# Changes to a minibinder against an Actinomadura TY-Chap domain

The target is a TY-Chap N-terminal domain-containing protein from an unclassified Actinomadura.

Target sequence: MPQDWPDFSARLGRVLAELAPGERSVILIIMDSAEPGCMVQYICGGDGGGTWAEVASNKSLPKHRRLSKDDEQRLRSTGWDKPSGGRWSPVRLPNWSTDRFSDPEADHGVLADMSVTALRDVLRIASPAGLMYDAFDQETGEPVTLGALGVAREPR

Starting binder: MRYYLYEYIFGYGSKKVLRLAYRLKKKFEEEFKKADEEVVKYIEEILEAYGAGDTEKVREILEEMKKNPDMKEYYELVKDVVEEFLRR

Backbone model:
Amino acid sequence: MPQDWPDFSARLGRVLAELAPGERSVILIIMDSAEPGCMVQYICGGDGGGTWAEVASNKSLPKHRRLSKDDEQRLRSTGWDKPSGGRWSPVRLPNWSTDRFSDPEADHGVLADMSVTALRDVLRIASPAGLMYDAFDQETGEPVTLGALGVAREPR
Amino acid sequence: MRYYLYEYIFGYGSKKVLRLAYRLKKKFEEEFKKADEEVVKYIEEILEAYGAGDTEKVREILEEMKKNPDMKEYYELVKDVVEEFLRR
Repeated sequence: MPQDWPDFSARLGRVLAELAPGERSVILIIMDSAEPGCMVQYICGGDGGGTWAEVASNKSLPKHRRLSKDDEQRLRSTGWDKPSGGRWSPVRLPNWSTDRFSDPEADHGVLADMSVTALRDVLRIASPAGLMYDAFDQETGEPVTLGALGVAREPR
Repeated sequence: MRYYLYEYIFGYGSKKVLRLAYRLKKKFEEEFKKADEEVVKYIEEILEAYGAGDTEKVREILEEMKKNPDMKEYYELVKDVVEEFLRR
């Protein structure tokens, strides 16, 4: 189990970096064990490599976990792009997202740090002990075990 | 077991479609202050066809967009981005 958020960030960065150059796409979801809709999720590898990442938004969060305007500003200042798909945008992307890690050689430690800021400071998960993960091959749905994360897998 | 079965979790279901959608979003945010509801329809049709690998349909939709005088100010931006992705 990771001891603290910096240790979890280091583990996450290594896992993301290992998955990014893969030929298959792996779905990874890091979530609050108590409220799995509070999550950061990724499509790792495949399609020329790299990583697509999202943070749950007010379009998907339960009402008692909704983000304040300050929370949303914190996500923007960290590097996440706001959801779209209303009167002012013709493209629907319902969660916070980043495509800055589309190069498999991008620094996935930065993506991990951005993710921890979202989990700890915006979604208010007190420690990595409150996290669980799920991971699976996008094409086949087969589970992928990522023991290096050091957090529990979502129960079946 | 929970796969991304909720229709809005990733939006479009695949990384290649999400990357095209993201690029279009960024270009629209740079170029326009508001979105026309009709352009939403064209973009959704393009993303669906692109995700299905139907390059011929993508090009048909672009041609329909080109012929629509109400889409004149959007067409070149959409065409340029979409054709970049079709070359991959």

None of these binders has been made or tested; all structures and effects on binding are predictions.

## p.Glu7Arg and p.Val40Thr

Should the binder carry p.Glu7Arg and p.Val40Thr, its predicted affinity rises. Loop position 7 reverses its charge but has no stable target contact either way. In helix 2, threonine rests against target Pro90 as valine does, keeping the branched shape while adding a hydroxyl. Binder Arg19 trades a hydrogen bond to the backbone of target Gly49 for one to Ser102. These contacts don't explain the gain, but both changes enter the template, the design on which the next mutant is built.

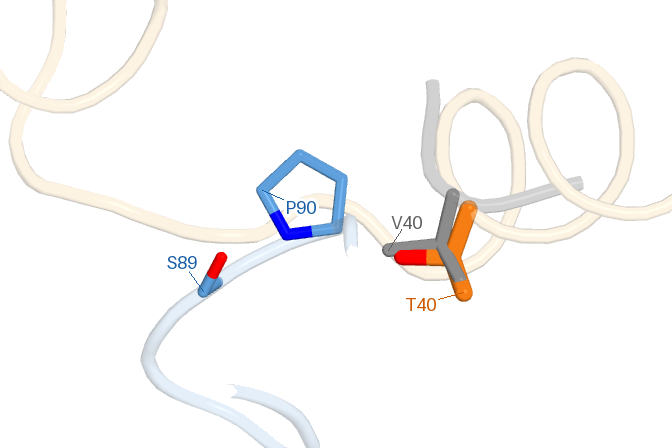
p.Val40Thr beside target Ser89 and Pro90, with the old side chain gray, the new one orange and target residues blue. Here and below, any dashes link polar atoms that lie close in one sampled model; the text goes by what most predictions agree on, which may be fewer bonds.

## p.Tyr3Pro and p.Phe10Ile

With p.Tyr3Pro and p.Phe10Ile in place, the model has the binder holding the target about equally well. Both positions are in the N-terminal loop, where residue 3 makes no lasting contact before or after. Phe10 lies against target Ile27 and Ile43, whereas the smaller Ile10 meets Pro94 instead. One hydrophobic contact may be substituting for another. The template stays.

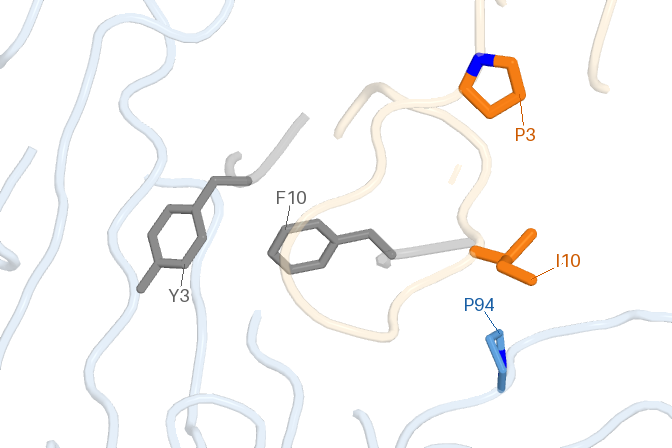
p.Phe10Ile and p.Tyr3Pro with target Pro94, the old binder overlaid on the new pose.

## p.Arg7Gln and p.Ala21Val

The computed effect of p.Arg7Gln and p.Ala21Val on binding is detrimental. In the template, Arg7 has no stable partner and Ala21, in helix 1, just grazes target Val91 and Leu93. The mutant cannot be placed reliably on the target, so there are no new contacts to trust. Valine's branching could be awkward in a helix, or the lost charge could matter. Neither change is kept.

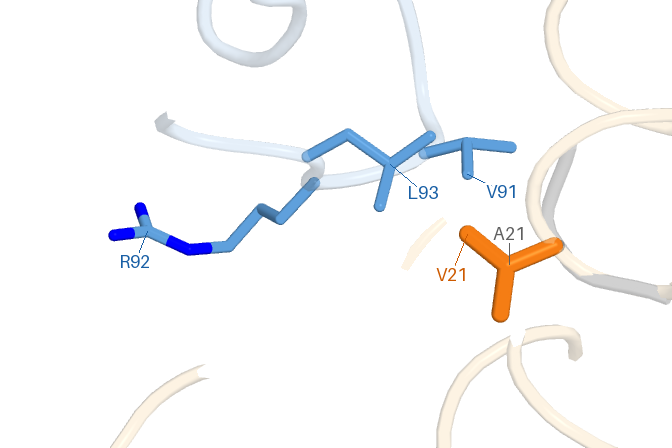
p.Ala21Val near target Val91, Arg92 and Leu93.

## p.Lys26Arg and p.Phe28Val

The pair p.Lys26Arg and p.Phe28Val seems to hurt predicted binding. Both sit in helix 1 and keep their partners: residue 26 forms a salt bridge with target Asp81, and residue 28 touches Pro90. Some contacts appear elsewhere, but binder Ala35 loses its backbone hydrogen bond to target Arg87, and binder Ile43 leaves target Val91. Aromatic rings stack well on proline, so valine may be a poorer cover for Pro90, though the arginine could also contribute. The template is unchanged.

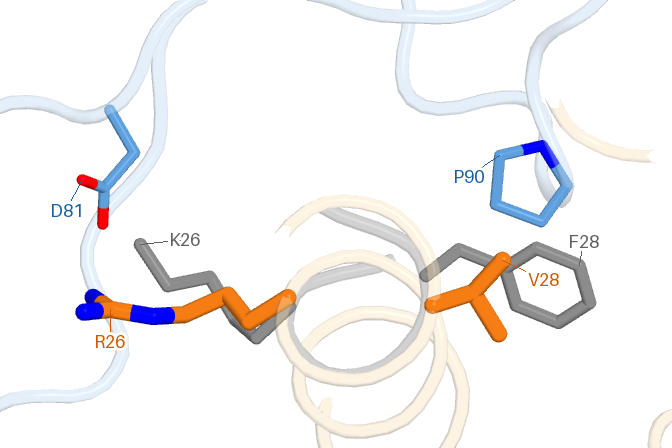
p.Lys26Arg and p.Phe28Val with target Asp81 and Pro90.

## p.Arg7Ile, p.Phe10Tyr and p.Phe28Ser

For p.Arg7Ile, p.Phe10Tyr and p.Phe28Ser, modelled binding is far lower. No dependable bound arrangement emerges. Tyrosine adds a hydroxyl to the ring that contacts target Ile27 and Ile43, serine removes the ring that covers Pro90, and position 7 loses its charge. Disturbing two hydrophobic patches at once is a plausible cause, but the blame can't be divided. All three are dropped.

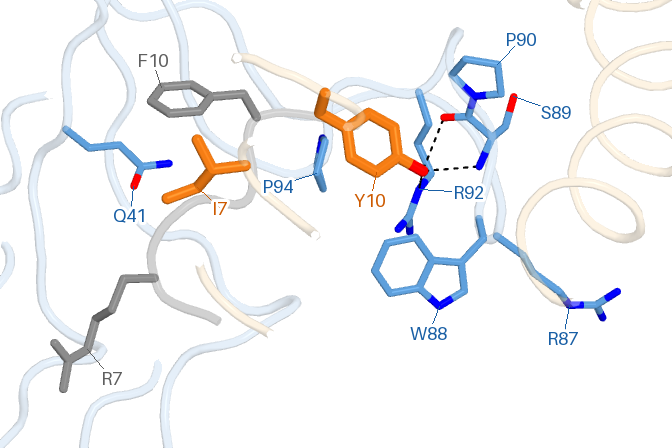
p.Phe10Tyr and p.Arg7Ile with target Gln41, Arg87, Trp88, Ser89, Pro90, Arg92 and Pro94.

## p.Tyr4Phe

Should the binder carry p.Tyr4Phe, its affinity is expected to hold roughly steady. Neither ring at this loop position keeps a contact with the target, so the hydroxyl presumably has little to do at the interface. The template retains Tyr4.

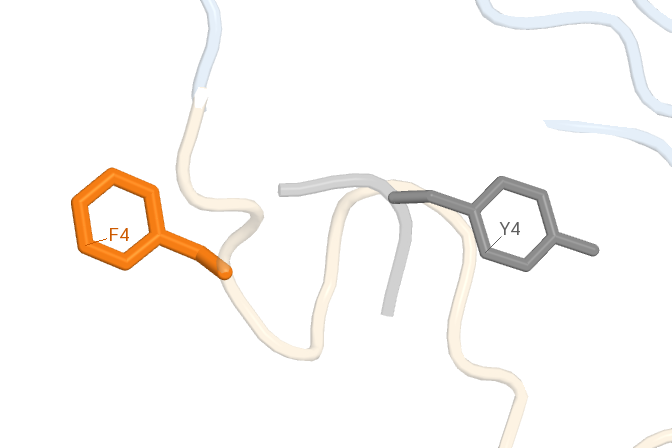
p.Tyr4Phe, with the old binder overlaid on the new pose and no target residue near enough to draw.

## p.Ala21Arg

With p.Ala21Arg in place, predicted binding is much the same. Where alanine only brushes target Val91 and Leu93, arginine lies along Leu93 and donates a hydrogen bond to the backbone of Arg92. Meanwhile, binder Ala35 loses its backbone bond to target Arg87, which may cancel the benefit. There appears to be room for a long side chain here, so size alone is unlikely to explain the earlier Val21 mutant. Ala21 stays.

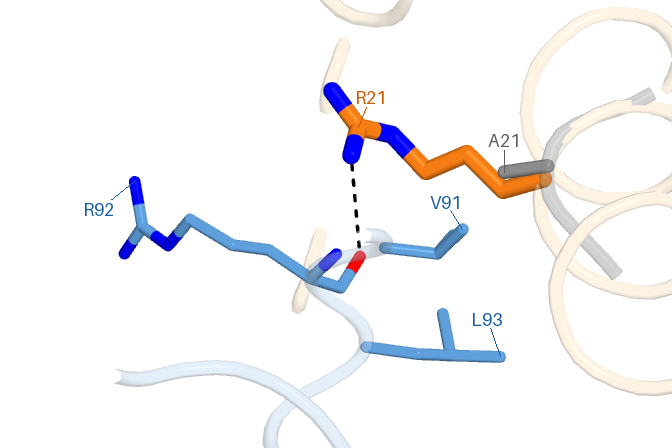
p.Ala21Arg with target Val91, Arg92 and Leu93.

## p.Lys25Gln

The computed effect of p.Lys25Gln is favorable. In helix 1, Lys25 hydrogen-bonds to the backbone of target Lys82 and touches Ser84, Val91 and Leu93. Glutamine keeps Ser84, gives up the others and picks up Pro90. Elsewhere, binder Tyr3 gains a hydrogen bond to target Arg156, binder Arg19 shifts its bond back to Gly49 and leans on Asp99, and binder Ala35 lets go of Arg87 and Ser89.

This change comes alone, so it earns the credit. One possible reason is that a neutral amide suits a partly nonpolar patch beside target Lys82 better than another positive charge does. Gln25 joins the template.

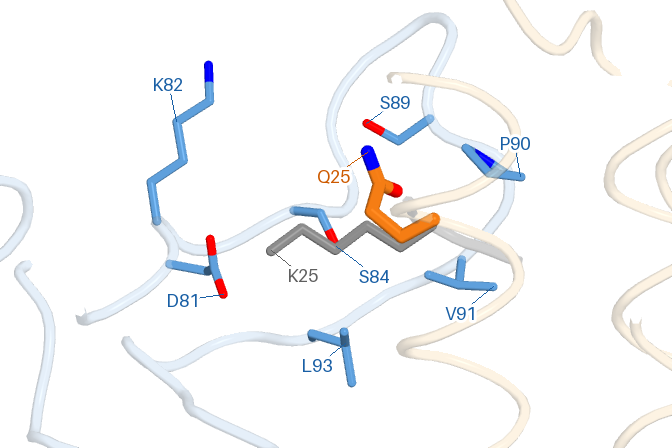
p.Lys25Gln among target Asp81, Lys82, Ser84, Ser89, Pro90, Val91 and Leu93.

## p.Tyr6Arg and p.Arg23His

Together, p.Tyr6Arg and p.Arg23His seem to help predicted binding. In the loop, Tyr6 skims target Ile29 and Gln41, while Arg6 finds no regular partner. In helix 1, Arg23 has none either, but His23 hydrogen-bonds to target Asp99. The bonds from binder Tyr3 to target Arg156 and from binder Arg19 to target Gly49 disappear. Histidine's shorter reach may suit that carboxylate, although its contribution isn't isolated. Both changes are carried forward.

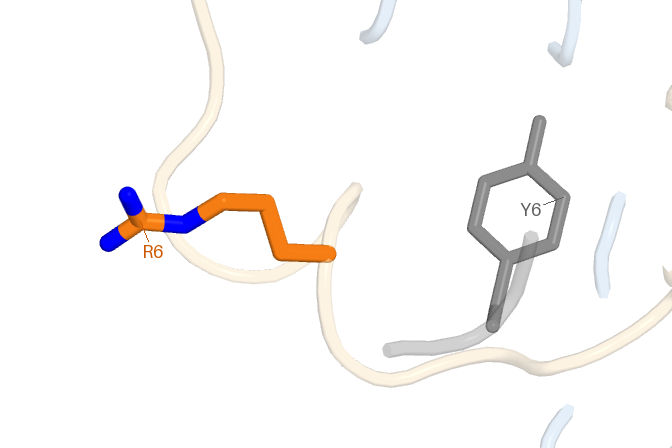
p.Tyr6Arg, with the old binder overlaid on the new pose and no target residue within drawing range.

## p.Lys33Pro and p.Glu44Gln

For p.Lys33Pro and p.Glu44Gln, computed binding is much lower. Position 33, in the loop between the helices, stays clear of the target, and Gln44 in helix 2 gains only a glancing contact with target Arg92. Binder Gln25 even adds contacts with target Ser89 and Val91, so the interface doesn't account for the drop. Proline might distort the connecting loop by restricting its backbone. The template stands.

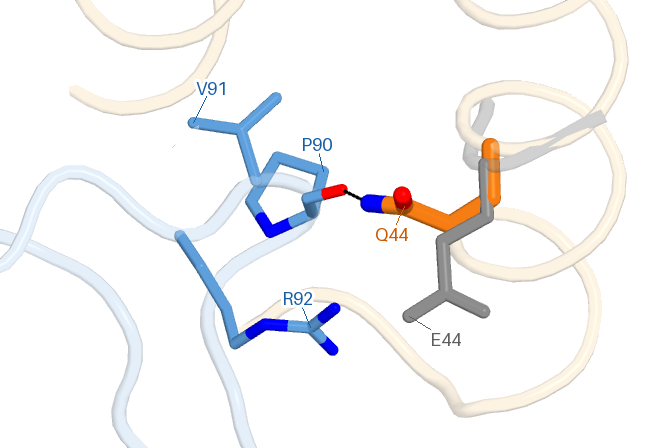
p.Glu44Gln near target Pro90, Val91 and Arg92.

## p.Tyr12Ala and p.Lys16Ala

Should the binder carry p.Tyr12Ala and p.Lys16Ala, its predicted affinity falls sharply. Loop residue Tyr12 hydrogen-bonds to the backbone of target Arg92 and nestles against Arg92 and Leu93. Alanine does neither, and neighboring binder Gly13 loses its backbone bond to target Gln138. Position 16, in helix 1, only grazes target Asp47 in either form. The missing tyrosine is the likelier cause, though removing a positive charge near Asp47 may add to it. Both changes are discarded.

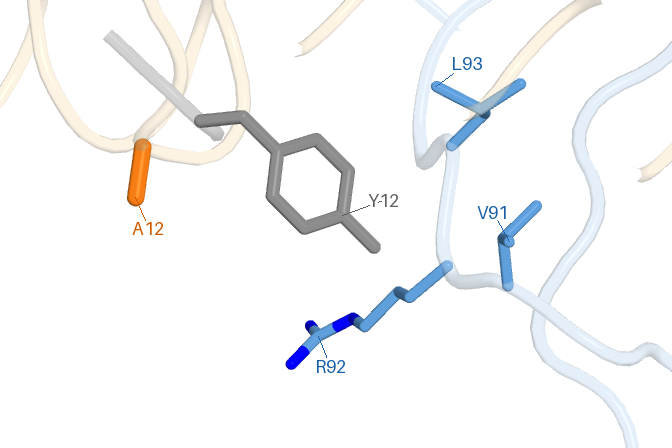
p.Tyr12Ala beside target Val91, Arg92 and Leu93.

## p.Tyr8Leu

With p.Tyr8Leu in place, the binder is modelled to bind about as well as the template. Tyr8, in the loop, rests on target Phe136, and leucine loses that contact. However, binder Tyr3 takes over at Phe136 and also meets target Gly141, while binder Arg6 forms a salt bridge with target Glu154. The loop appears able to compensate by rearranging. Tyr8 is retained.

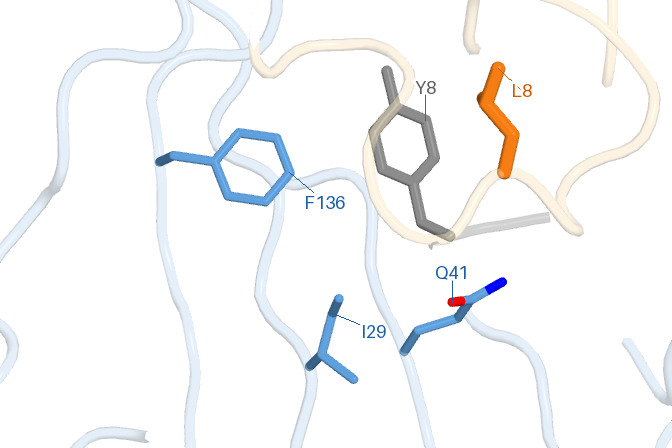
p.Tyr8Leu with target Ile29, Gln41 and Phe136.

## p.Arg7Phe, p.Lys16Arg and p.Tyr22Pro

The predicted effect of p.Arg7Phe, p.Lys16Arg and p.Tyr22Pro is severely detrimental. The mutant has no trustworthy placement on the target. In the template, Tyr22 sits against target Trp52, Asp81, Leu93 and Asp99 and hydrogen-bonds to Asp81. Proline removes that ring and hydroxyl and probably disrupts helix 1, making it a stronger suspect than the conservative swap near target Asp47. Still, every mutant that replaces Arg7 loses a reliable pose, always alongside other changes. None of these is kept.

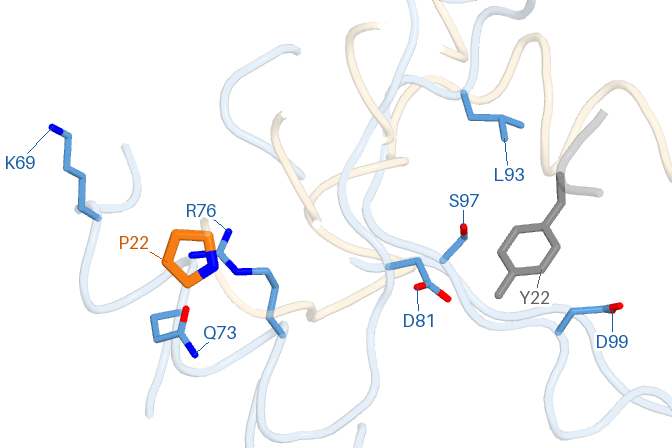
p.Tyr22Pro, overlaid on the earlier design's pose, with target Lys69, Gln73, Arg76, Asp81, Leu93, Ser97 and Asp99.

## p.Gly11Pro, p.Leu18Gln and p.Glu44Gln

The combination of p.Gly11Pro, p.Leu18Gln and p.Glu44Gln seems to help in the model. Gly11 has no stable contact, whereas proline fits against target Arg92 and Pro94 and may stiffen the loop. In helix 1, Gln18 keeps leucine's contact with target Trp52 and adds a hydrogen bond to Glu54, which suits a spot where an aromatic ring adjoins an acid. Gln44 just skims target Pro90. Binder Lys16 gains a backbone bond to target Asp47, and binder Gln25 moves from target Pro90 to Ser89 and Val91.

No single change can claim the gain, but Gln44's presence here points to Pro33 as the likelier problem in the earlier pairing. All three enter the template.

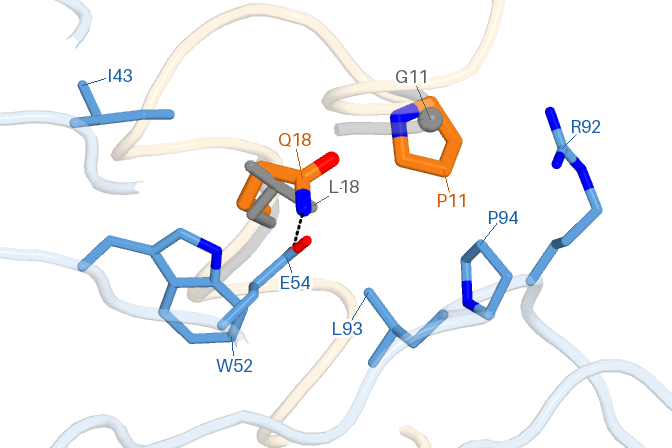
p.Leu18Gln and p.Gly11Pro with target Ile43, Trp52, Glu54, Arg92, Leu93 and Pro94.

## p.Ile9Tyr and p.Gly13Ser

For p.Ile9Tyr and p.Gly13Ser, expected binding is lower. Loop residue Ile9 presses against target Gln41 and bonds to it through the backbone, while tyrosine hardly reaches it. Ser13 preserves glycine's backbone bond to target Gln138. The loosened hold on Gln41 is the visible loss, though serine could also strain the loop. Neither change is adopted.

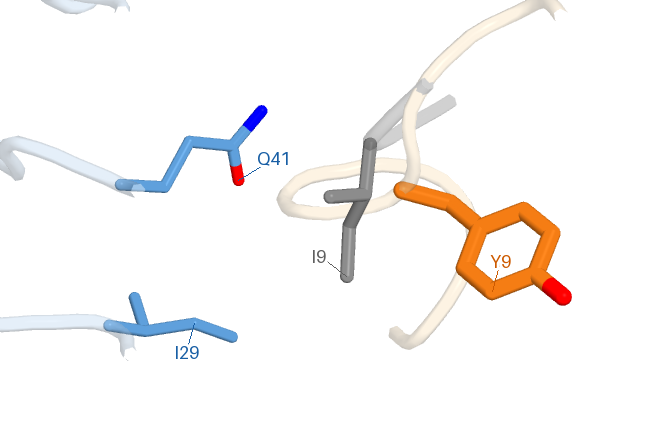
p.Ile9Tyr near target Ile29 and Gln41.

## What the target wants from a binder

The best design carries p.Tyr6Arg, p.Glu7Arg, p.Gly11Pro, p.Leu18Gln, p.Arg23His, p.Lys25Gln, p.Val40Thr and p.Glu44Gln. It is predicted to bind far better than the starting binder, with a confidently modelled interface.

Final binder: MRYYLRRYIFPYGSKKVQRLAYHLQKKFEEEFKKADEEVTKYIQEILEAYGAGDTEKVREILEEMKKNPDMKEYYELVKDVVEEFLRR

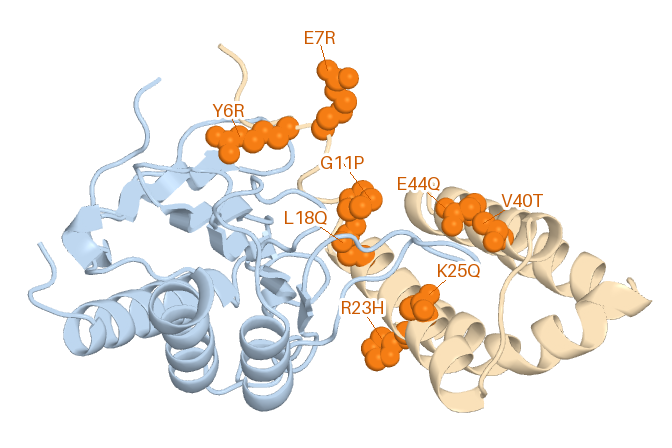
The final complex, with the target pale blue, the binder pale orange and side chains that differ from the start as orange spheres.

In the binder's loop, the predictions favor Ile9 against target Gln41, a hydrophobic residue at 10, Pro11 beside target Pro94, and Tyr12 bonding to the backbone of target Arg92.

Along helix 1, they favor side chains that combine packing with polar bonds. Binder Lys15, Gln18, Arg19 and Tyr22 surround target Trp52, with Lys15 also bonding to the backbone of the target's glycine-rich loop. The target's acids get donors or positive charges: Gln18 for Glu54, Arg19 and His23 for Asp99, and Tyr22 and Lys26 for Asp81. Binder Glu29 pairs with target Lys82, and neutral glutamine beats lysine at 25. Binder Phe28, Ala35, Thr40 and Ile43 enclose target Pro90.

The predictions argue against shrinking binder Tyr12 or Phe28, placing proline at 22 or 33, putting tyrosine at 9, or replacing Arg7, although each warning rests on mutants with several changes. Binder positions 3, 4 and 8 look tolerant, but the changes tried there bring no predicted gain.